A tryptophan on one strand of this target offers a broad aromatic face, and acidic residues lie close by. What should a binder set against such a surface? The target is the ribosomal silencing factor RsfS from Pseudomonadota, a protein that binds the large ribosomal subunit and hinders it from joining the small one.

Target sequence: MPTNNFSEDGVSSSSEPQSTVSLSELILASLEDDKAEEIISIDLKGKTSIADSMIIASGRSTRQVAAIATNLATKIKHAGYAPPKIEGMEKADWVLIDAGDAIVHIFRPEVRSFYNLEKMWDMDISPDDFTPDKVLGS

Starting binder, 69 residues: SNPIAMLLRLLLMAMRRRPGMSRREVREILDRQERFLPDPRFREIKRRLEAEPTREAVRAAIREVEAAQ

Structure prediction before any mutation:
């Protein structure tokens, strides 16, 4: 296996391939391949300890949401990362994929709009004495 | 897809990633989640977890929420 841009070097003892493609890039590519919509990535470092990044996308049907999640988990595993944990597949209107350093949410659009999960991370909050974990004005 | 269970799983993931997370850090996450989902059932669970912010308590709360659906 080459050492620079992809590498299963034959033993798979390392949990990550040596590559210029990060976990986040692999996730975004899988979502795009499966035609997920409104894909966003939120950098959580310094904001919360839940993960380093949160990636949010939509599928137009529960079947597409489930397929996006299944295909993503397969690609993460095949790239040499630990198998991700998946929650919410039975209804597939909001699926959570825990890939360790990255957390992925795949929604039906109406469920995504109802919860507006990206606002939880204070993307629009005015930072008077801002810290990443702090909610102002409560 | 129970939203309360999903929020509690996010908290559990944070606690596993940072062993020894302080009571204050757990409260800050729970406060953020309650503002996002102002639900009386979540508020009751939040009160219990603030009193005993352990991973086992979070897991028990998830089981309770999922058993009630």
């Amino acid at each position: 296996m080459p050492t620079n841009n992809f590498s299963e070097d034959g033993v798979s003892s390392s949990s990550e391939p040596q590559s210029t493609v990060s976990l986040s890039e692999l996730i975004l590519a899988s979502l795009e391949d499966d035609k997920a919509e409104e894909i966003i990535s939120i950098d959580l470092k310094g904001k919360t300890s839940i993960a380093d990044s949160m990636i949010i996308a939509s599928g137009r049907s529960t079947r597409q949401v489930a397929a996006i999640a299944t295909n993503l988990a397969t690609k993460i595993k095949h790239a040499g990362y630990a198998p991700p944990k998946i929650e919410g597949m039975e209804k597939a209107d909001w699926v959570l994929i825990d890939a360790g350093d990255a957390i992925v949410h795949i929604f039906r659009p109406e469920v995504r709009s109802f919860y507006n999960l990206e606002k939880m991370w204070d993307m629009d909050i005015s930072p008077d004495d801002f810290t990443p974990d702090k909610v102002l004005g409560s | 897809s129970n939203p309360i269970a999903m929020l509690l799983r996010l908290l559990l993931m944070a606690m596993r990633r940072r062993p020894g997370m302080s009571r204050r850090e757990v409260r800050e996450i729970l406060d953020r989640q309650e503002r996002f989902l102002p639900d009386p059932r979540f508020r009751e669970i939040k009160r219990r977890l603030e009193a005993e912010p352990t991973r086992e308590a979070v897991r028990a709360a998830i089981r309770e929420v999922e058993a009630a659906q």

No measured affinities support anything below: the structures and the rankings alike are computed.

The tryptophan is W94. Around it the target presents M54, K85, E87, L96, D98 and I103 on strands, Y115, L117 and M120 on helices, and L44, T48, S49 and I50 in loops. The starting binder lays helix 1 across the strands, with M6 on W94 and L96, while helix 2 brings R32 and F36 to M120. Each trial changes the best design so far, called the parent, and its replacements are kept only if it ranks better.

## Trial 1: charges along two helices

Problem: On helix 1, the binder's R9 packs against the target's E87 and forms a salt bridge with it, A14 packs on I50, and R17 packs on A51 and bridges to D52 and D101. R35, on helix 2, has no steady contact. What follows from R9K + A14E + R17M + R35K?

Solution: The trial ranks worse, so the parent stays. The variant's modelled placement is too uncertain to read new contacts from. One likely factor is R17M, which removes a positive charge facing two acids, but four replacements made together cannot be separated.

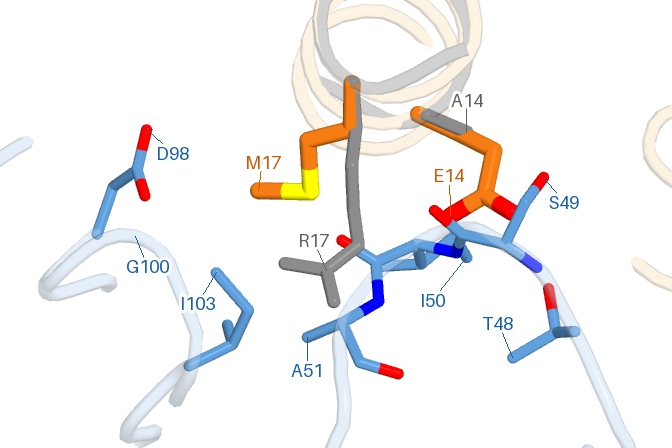
Close-up of R17M and A14E on the parent's pose, with the old side chains gray, the new ones orange and target residues, including I50, A51 and D101's neighbor G100, blue. Only one of the repeated predictions is pictured each time, with dashes for its possible hydrogen bonds; the text follows the consensus of the predictions, so the two can differ.

## Trial 2: an aromatic at position 17

Problem: The same parent has R17 bridging to the target's D52 and D101, and Q33 on helix 2 just grazing M120. Can R17Y + Q33L do better?

Solution: It comes out behind in the prediction, and the parent is kept. No reliable pose shows where the new side chains settle. Tyrosine carries no positive charge, so it probably cannot replace the salt bridges; how much Q33L matters is unknown.

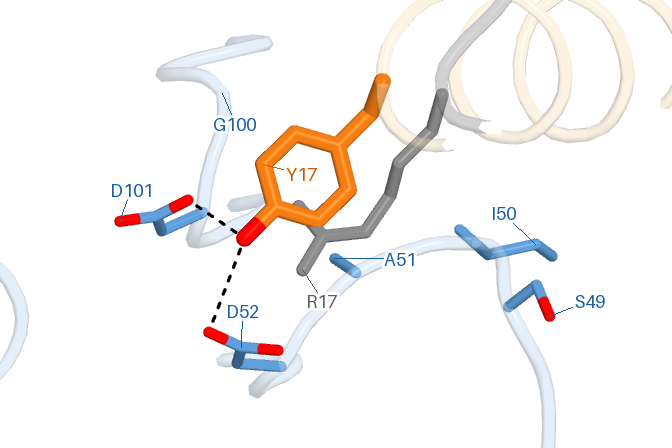
Close-up of R17Y near the target's A51, D52 and D101.

## Trial 3: the middle of helix 1

Problem: The binder's M6 packs on the target's W94 and L96, and L10 on L96 and H105. R16 sits near the like-charged K85 but bridges to D98, and R35 still has no steady contact. What does M6R + L10M + R16E + R35V do?

Solution: This trial ranks worse, leaving the parent unchanged. Its new contacts cannot be read with confidence. A plausible cost is M6R, which puts a charge where an apolar side chain covered W94 and L96, though any of the four may contribute.

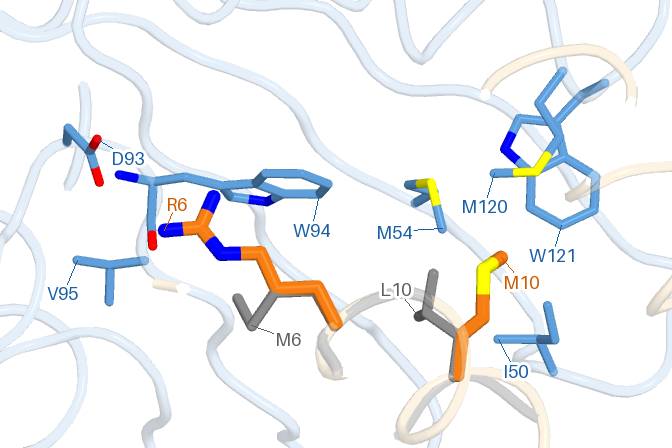
Close-up of L10M and M6R on the parent's pose, near the target's I50, M54 and W94.

## Trial 4: reshaping apolar contacts

Problem: P3 of the binder packs on the target's Y115, L10 on L96 and H105, A14 on I50, and F36 on Y115, L117 and M120. How does the interface take P3I + L10V + A14I + F36Y?

Solution: Badly, by the computed ranking: the trial is far worse, and the parent stands. The model does not settle on a dependable pose. F36Y may hurt by bringing a polar hydroxyl toward L117 and M120, but the other three replacements are not ruled out.

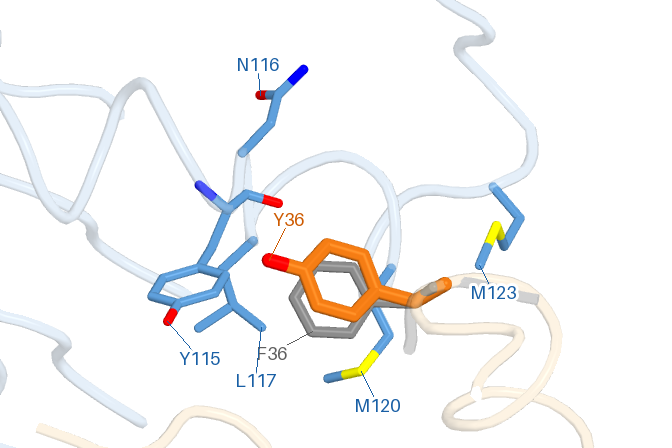
Close-up of F36Y near the target's Y115, L117 and M120.

## Trial 5: the N-terminus and the end of helix 2

Problem: S1, in the binder's leading loop, hydrogen-bonds to the target's D93. R9 packs on and bridges to E87, F36 covers Y115, L117 and M120, and L37, in the loop after helix 2, has no steady contact. What becomes of these under S1A + R9K + F36L + L37Y?

Solution: The trial ranks better and becomes the new parent, carrying all four replacements. A1 makes a backbone hydrogen bond to D93, and K9 keeps both the packing and the salt bridge with E87. L36 holds L117 and M120 but leaves Y115, which Y37 now covers. Elsewhere, Q33 packs on M120 and R35 on M123. Perhaps aromatic Y37 makes up for the contact F36 gave away; the gain still belongs to the set.

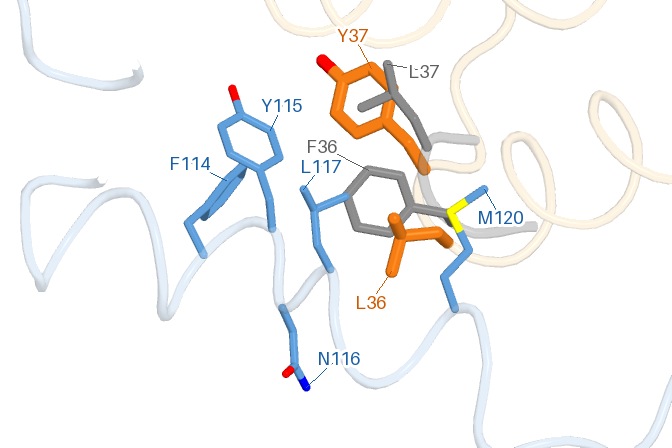
Close-up of F36L and L37Y near the target's Y115, L117 and M120.

## Trial 6: bulk on helix 2

Problem: In the new parent, the binder's E25 only brushes the target's S49, while Q33 packs on M120. Is there room for E25R + Q33W?

Solution: The trial is predicted to bind far more weakly, and the parent remains. No trustworthy pose is available. Tryptophan is much larger than glutamine and may crowd the space beside M120, although E25R changes a charge at the same time.

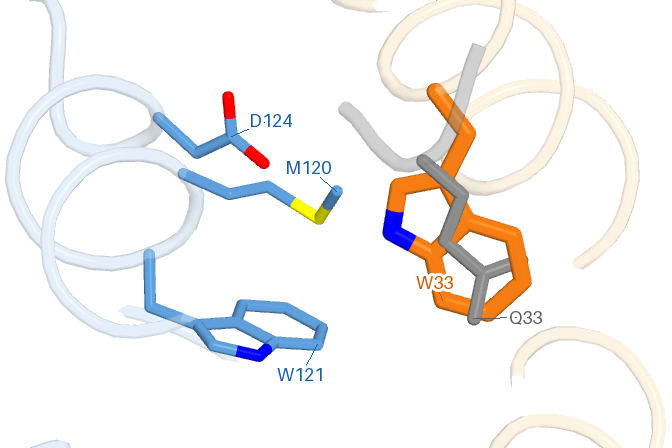
Close-up of Q33W near the target's M120, W121 and D124.

## Trial 7: larger at 6, neutral at 17

Problem: M6 lies on the target's W94 and L96. R17 packs on A51 and bridges to D101. What if the binder takes M6W + R17L?

Solution: It ranks far worse and is set aside. The new contacts are again unresolved. Leucine cannot form a salt bridge with D101, which may explain part of the drop, while the share due to M6W stays open.

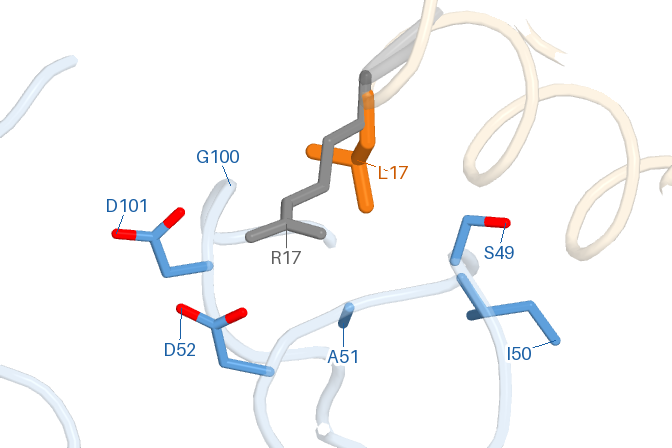
Close-up of R17L on the parent's pose, near the target's A51, D52 and D101.

## Trial 8: two neighbors on helix 2

Problem: The side chain of the binder's R32 hydrogen-bonds to the backbone of the target's M120 and packs on M120 and W121. Next to it, Q33 packs on M120. What happens when both give way to apolar residues, R32F + Q33M?

Solution: The trial comes out far ahead in the prediction, and both replacements enter the new parent. The pose shifts. F32 now packs on L44 and T48, and M33 merely skims I50. A1 and P3 gain W94, and M13 gains K85; A1 loses its backbone bond to D93, L10 loses H105 and R18 loses S49. An apolar ring probably suits L44 better than a charged side chain would, but the shift and Q33M are part of the same result.

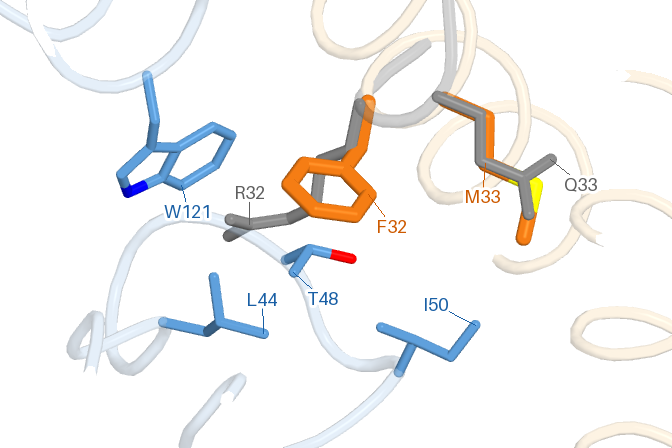
Close-up of R32F and Q33M, with the old binder laid onto the new pose, near the target's L44, T48 and I50.

## Trial 9: a proline in helix 2

Problem: After the shift, the binder's R17 bridges to the target's D98 and packs on G100, and L36 packs on M54, L117 and M120. Does R17L + L36P keep that arrangement?

Solution: Apparently not: the trial is predicted to be severely damaging, and the parent stays. The model offers no firm pose. Proline tends to disrupt a helix, a likely problem at L36, but the lost charge at R17 cannot be set apart from it.

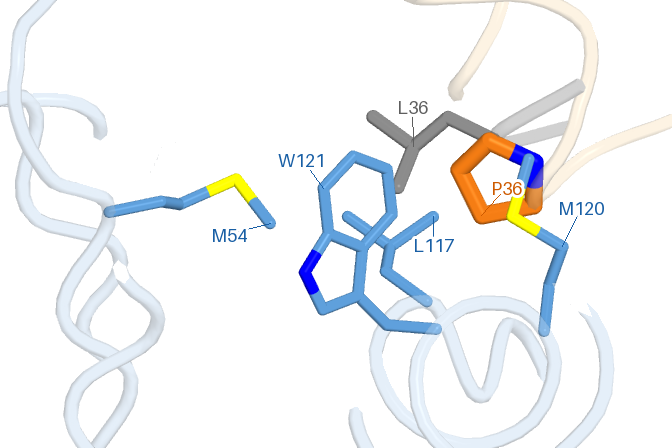
Close-up of L36P on the parent's pose, near the target's M54, L117 and M120.

## Trial 10: charges at 13 and 35

Problem: M13 of the binder packs on the target's K85, E87 and D98. R35 packs on M120 and bridges to D124. What does M13R + R35E change?

Solution: The ranking falls far below the parent, which is retained. Where the new side chains go is unclear. R35E would set a negative charge near D124 in place of a positive one, a probable penalty, with M13R an untested partner in it.

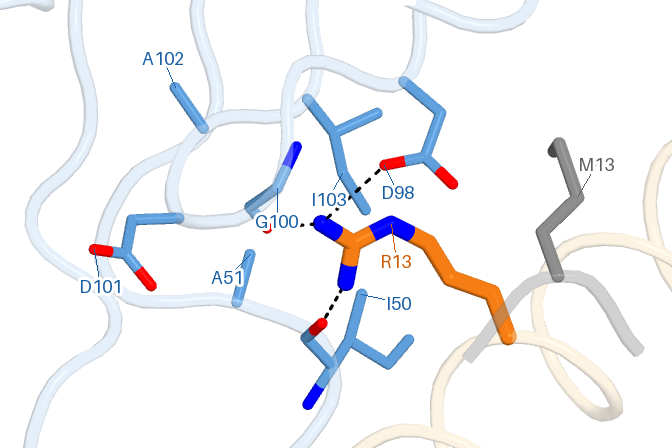
Close-up of M13R near the target's D98, G100 and D101.

## Trial 11: four contacts at once

Problem: L10 packs on the target's I50, L96 and I103, and A14 barely reaches I50 and D98. E28, on helix 2, hydrogen-bonds to T48 and S49, including the backbone of S49, and packs on T48; R35 holds M120 and D124. How does L10Q + A14V + E28K + R35F fare?

Solution: It ranks far worse, and nothing is carried forward. Here the shifted pose can be read. Q10 keeps all three of L10's neighbors, V14 packs on I50, and F35 packs on M123, but K28 has no steady contact. A1 regains its backbone bond to D93, R18 packs on S49, F32 reaches F130, and L36 loses L117. The loss of E28's hydrogen bonds is a reasonable suspect, not an isolated cause.

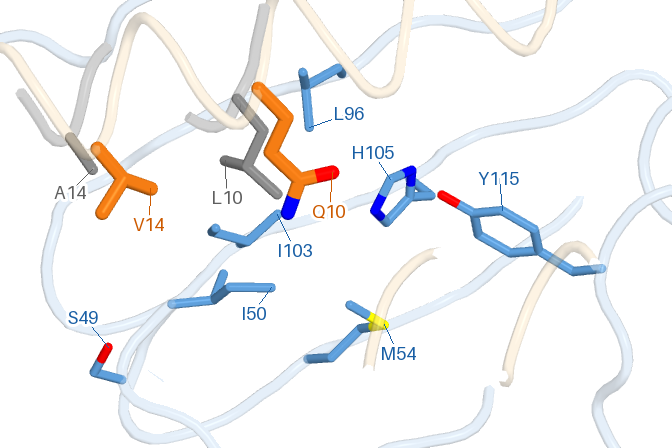
Close-up of L10Q and A14V near the target's I50, L96 and I103.

## Trial 12: an aromatic at position 28

Problem: The binder's N2 has no steady contact, whereas E28 hydrogen-bonds to the target's T48 and S49. Can N2D + E28F hold the site?

Solution: The trial is predicted to bind far more weakly, so the parent stands. Its pose is not dependable. Phenylalanine's side chain cannot form the hydrogen bonds glutamate made, which may be the main loss, though N2D came with it.

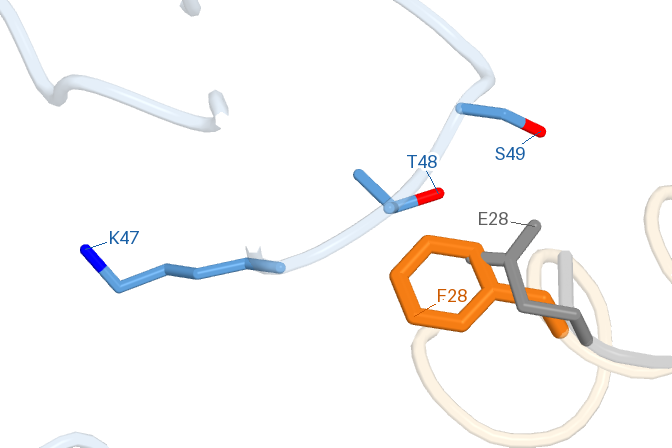
Close-up of E28F on the parent's pose, near the target's K47, T48 and S49.

## Trial 13: acid at 10, bulk at 14

Problem: L10 is pressed against the target's I50, L96 and I103, with small A14 only grazing I50 and D98. What is the effect of L10E + A14L?

Solution: It comes out far behind in the prediction, and the parent is unchanged. The new contacts remain uncertain. A charged glutamate is a poor match for three apolar neighbors, a likely but unisolated reason.

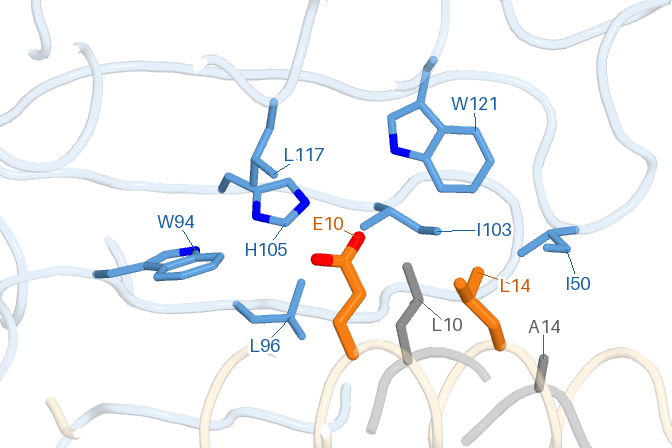
Close-up of L10E and A14L near the target's I50, L96 and I103.

## Trial 14: away from the interface

Problem: I45 on helix 3 and R55 on helix 4 have no steady contact with the target. Can I45V + R55P matter at all?

Solution: The trial ranks better, and both replacements join the new parent. V45 and P55 do not touch the target either. Elsewhere, L10 gains D98 and E25 now hydrogen-bonds to and packs on S49, while R35 loses its bridge to D124. These contacts do not explain how such distant changes help.

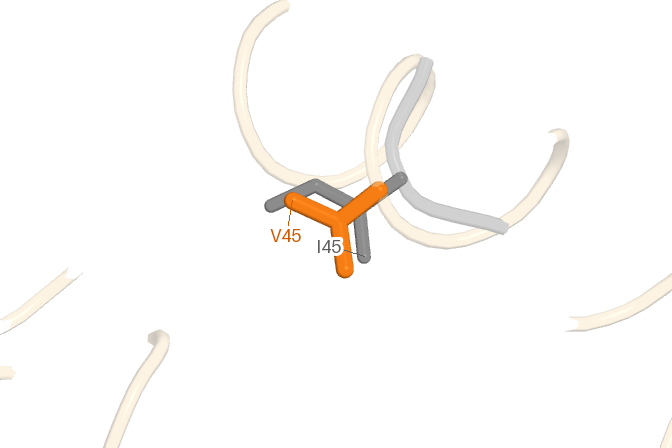
Close-up of I45V, with no target residue close enough to be drawn.

## Trial 15: beside the tryptophan

Problem: The binder's P3 packs on the target's W94 and Y115, and M13 on K85, E87 and D98. What does P3E + M13I do there?

Solution: The computed ranking drops far below the parent, which stays. The pose is unresolved. P3E brings a charge to two aromatic residues, which may cost packing; M13I could contribute too.

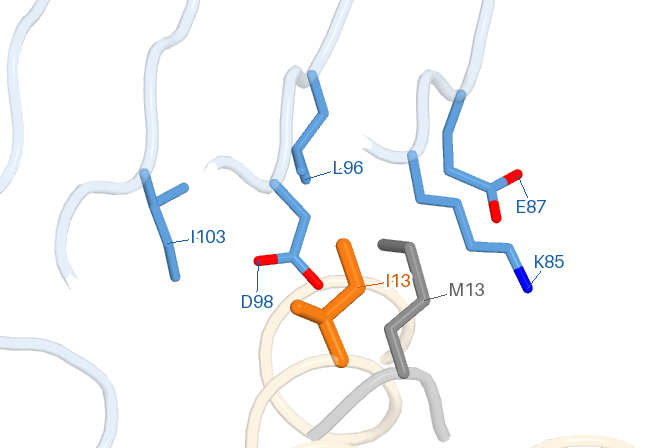
Close-up of M13I near the target's K85, E87 and D98.

## Trial 16: trimming helix 1

Problem: P3 covers the target's W94 and Y115, M6 covers E87, W94 and L96, and L10 covers I50, L96, D98 and I103. Y37 barely meets Y115. Does P3M + M6L + L10A + Y37H preserve the fit?

Solution: The trial is predicted to be highly damaging, and the parent is kept. No clear placement emerges. Alanine is probably too small to cover all that L10 covers, but four replacements share the result.

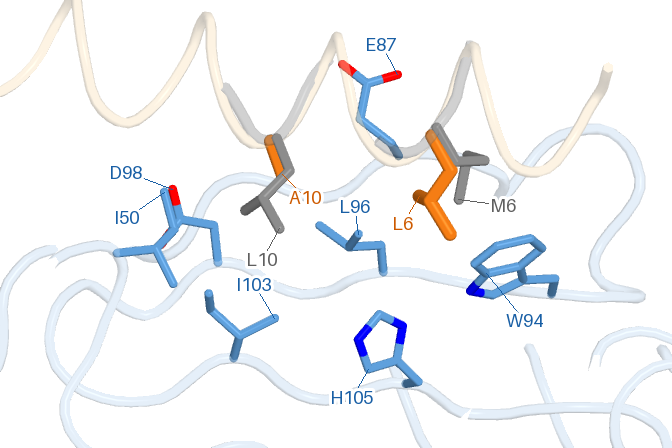
Close-up of M6L and L10A on the parent's pose, near the target's I50, W94 and L96.

## Trial 17: the starting residues return on helix 2

Problem: The binder's F32 packs on the target's L44, T48, I50 and M120, and L36 on M54, L117 and M120. What if the starting residues come back, F32R + L36F?

Solution: The trial ranks far worse, and the parent stays. The pose shifts: R32 again hydrogen-bonds to the backbone of M120 and packs on M120 and W121, while F36 covers Y115, L117 and M120. L10 gains M54 and M13 gains L96, but A1 loses its backbone bond to Y115, P3 loses W94 and M6 loses E87. Giving up F32's apolar cover of L44 and I50 is a likely cost, shared with L36F.

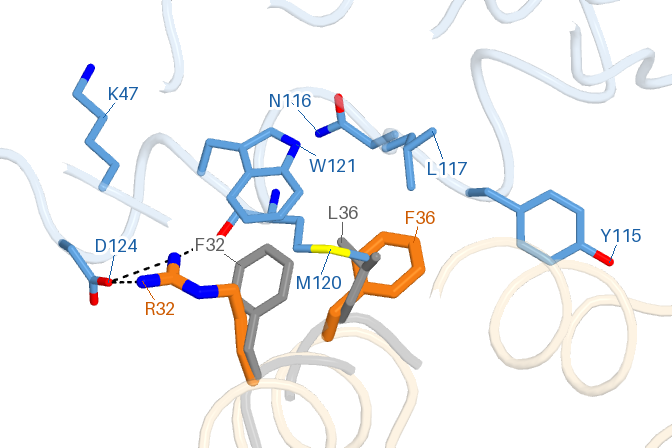
Close-up of F32R and L36F, with the old binder laid onto the new pose, near the target's Y115, L117 and M120.

## Trial 18: the starting residues at 1 and 32

Problem: A1 makes backbone hydrogen bonds to the target's D93 and Y115 and packs on W94; F32 is as before. What does A1S + F32R give?

Solution: It is far behind the parent in the prediction and is dropped. S1 keeps the backbone bond to D93 and adds one from its side chain, and R32 returns to M120 and W121. M13 gains L96, R17 the backbone of G100, and M33 M120; P3 loses W94, M6 loses E87 and L10 loses I50. The added polar contacts seem not to repay the lost apolar ones.

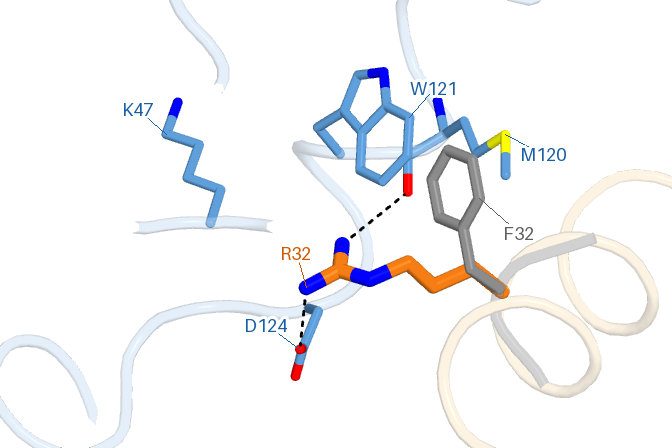
Close-up of F32R, with the old binder laid onto the new pose, near the target's K47, M120 and W121.

## Trial 19: four changes across two helices

Problem: The binder's R17 bridges to the target's D98 and packs on G100, R18 hydrogen-bonds to the backbone of S49, I29 packs on I50, and F32 covers L44, T48, I50 and M120. How does R17E + R18Y + I29F + F32I score?

Solution: It ranks far worse, and the parent remains. New contacts cannot be assigned. R17E would place a negative charge near D98, a plausible fault among four changes.

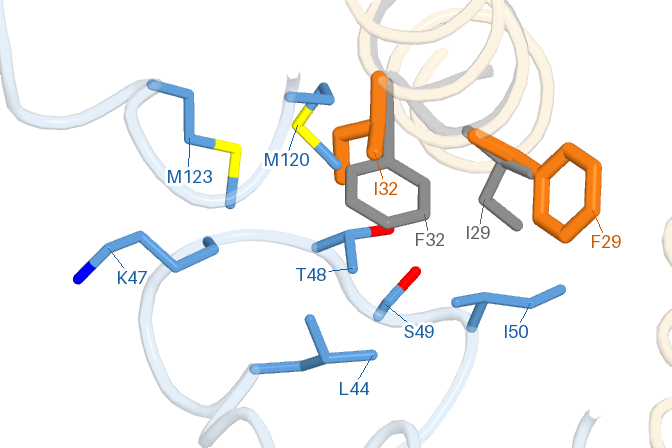
Close-up of F32I and I29F on the parent's pose, near the target's L44, T48 and I50.

## The best design

The best design overall is the one from trial 14, predicted to rank far better than the start. It carries S1A + R9K + R32F + Q33M + F36L + L37Y + I45V + R55P.

Final sequence: ANPIAMLLKLLLMAMRRRPGMSRREVREILDFMERLYPDPRFREVKRRLEAEPTPEAVRAAIREVEAAQ

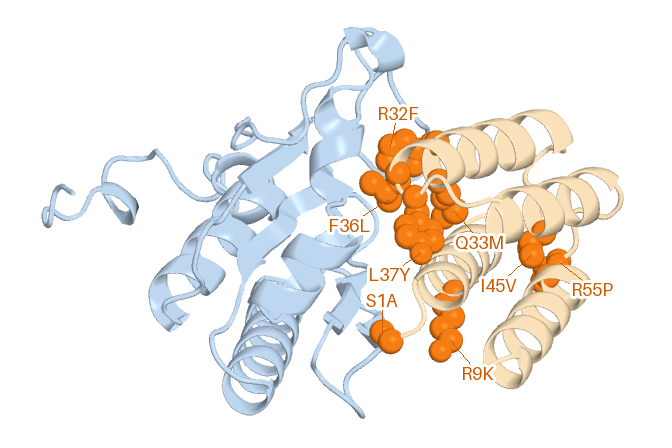
The whole final complex, with the target pale blue, the binder pale orange and the side chains that differ from the start as orange spheres.

## What this target wants from a binder

The predictions favor an apolar stripe on helix 1. P3 and M6 cover W94, L10 sits among I50, L96 and I103, and M13 lies beside K85, E87 and D98. Every replacement tried at these four positions ranks worse, though always with partners, so the exact side chain is less certain than the apolar character.

Around that stripe, positive charge should meet the target's acids. Arginine or lysine at position 9 can pair with E87. R17 faces acids in every parent, and methionine, tyrosine, leucine and glutamate there all appear in losing trials.

On helix 2, the predictions favor phenylalanine at 32, near L44, T48, I50 and M120. Its arrival accompanies a large gain, and both trials that restore arginine fall far behind, though none tests it alone. Leucine suits 36, against M54, L117 and M120. E28 is worth keeping for its hydrogen bonds to T48 and S49, since both trials that replace it do much worse.

What should be avoided? Charge pressed against the apolar patch, negative charge near D98 or D124, proline within helix 2 and, more tentatively, tryptophan at 33. Position 14 is best left small, as every larger residue tried there belongs to a losing set. And positions far from the target still deserve a trial, because I45V + R55P helps in the prediction for reasons the contacts do not show.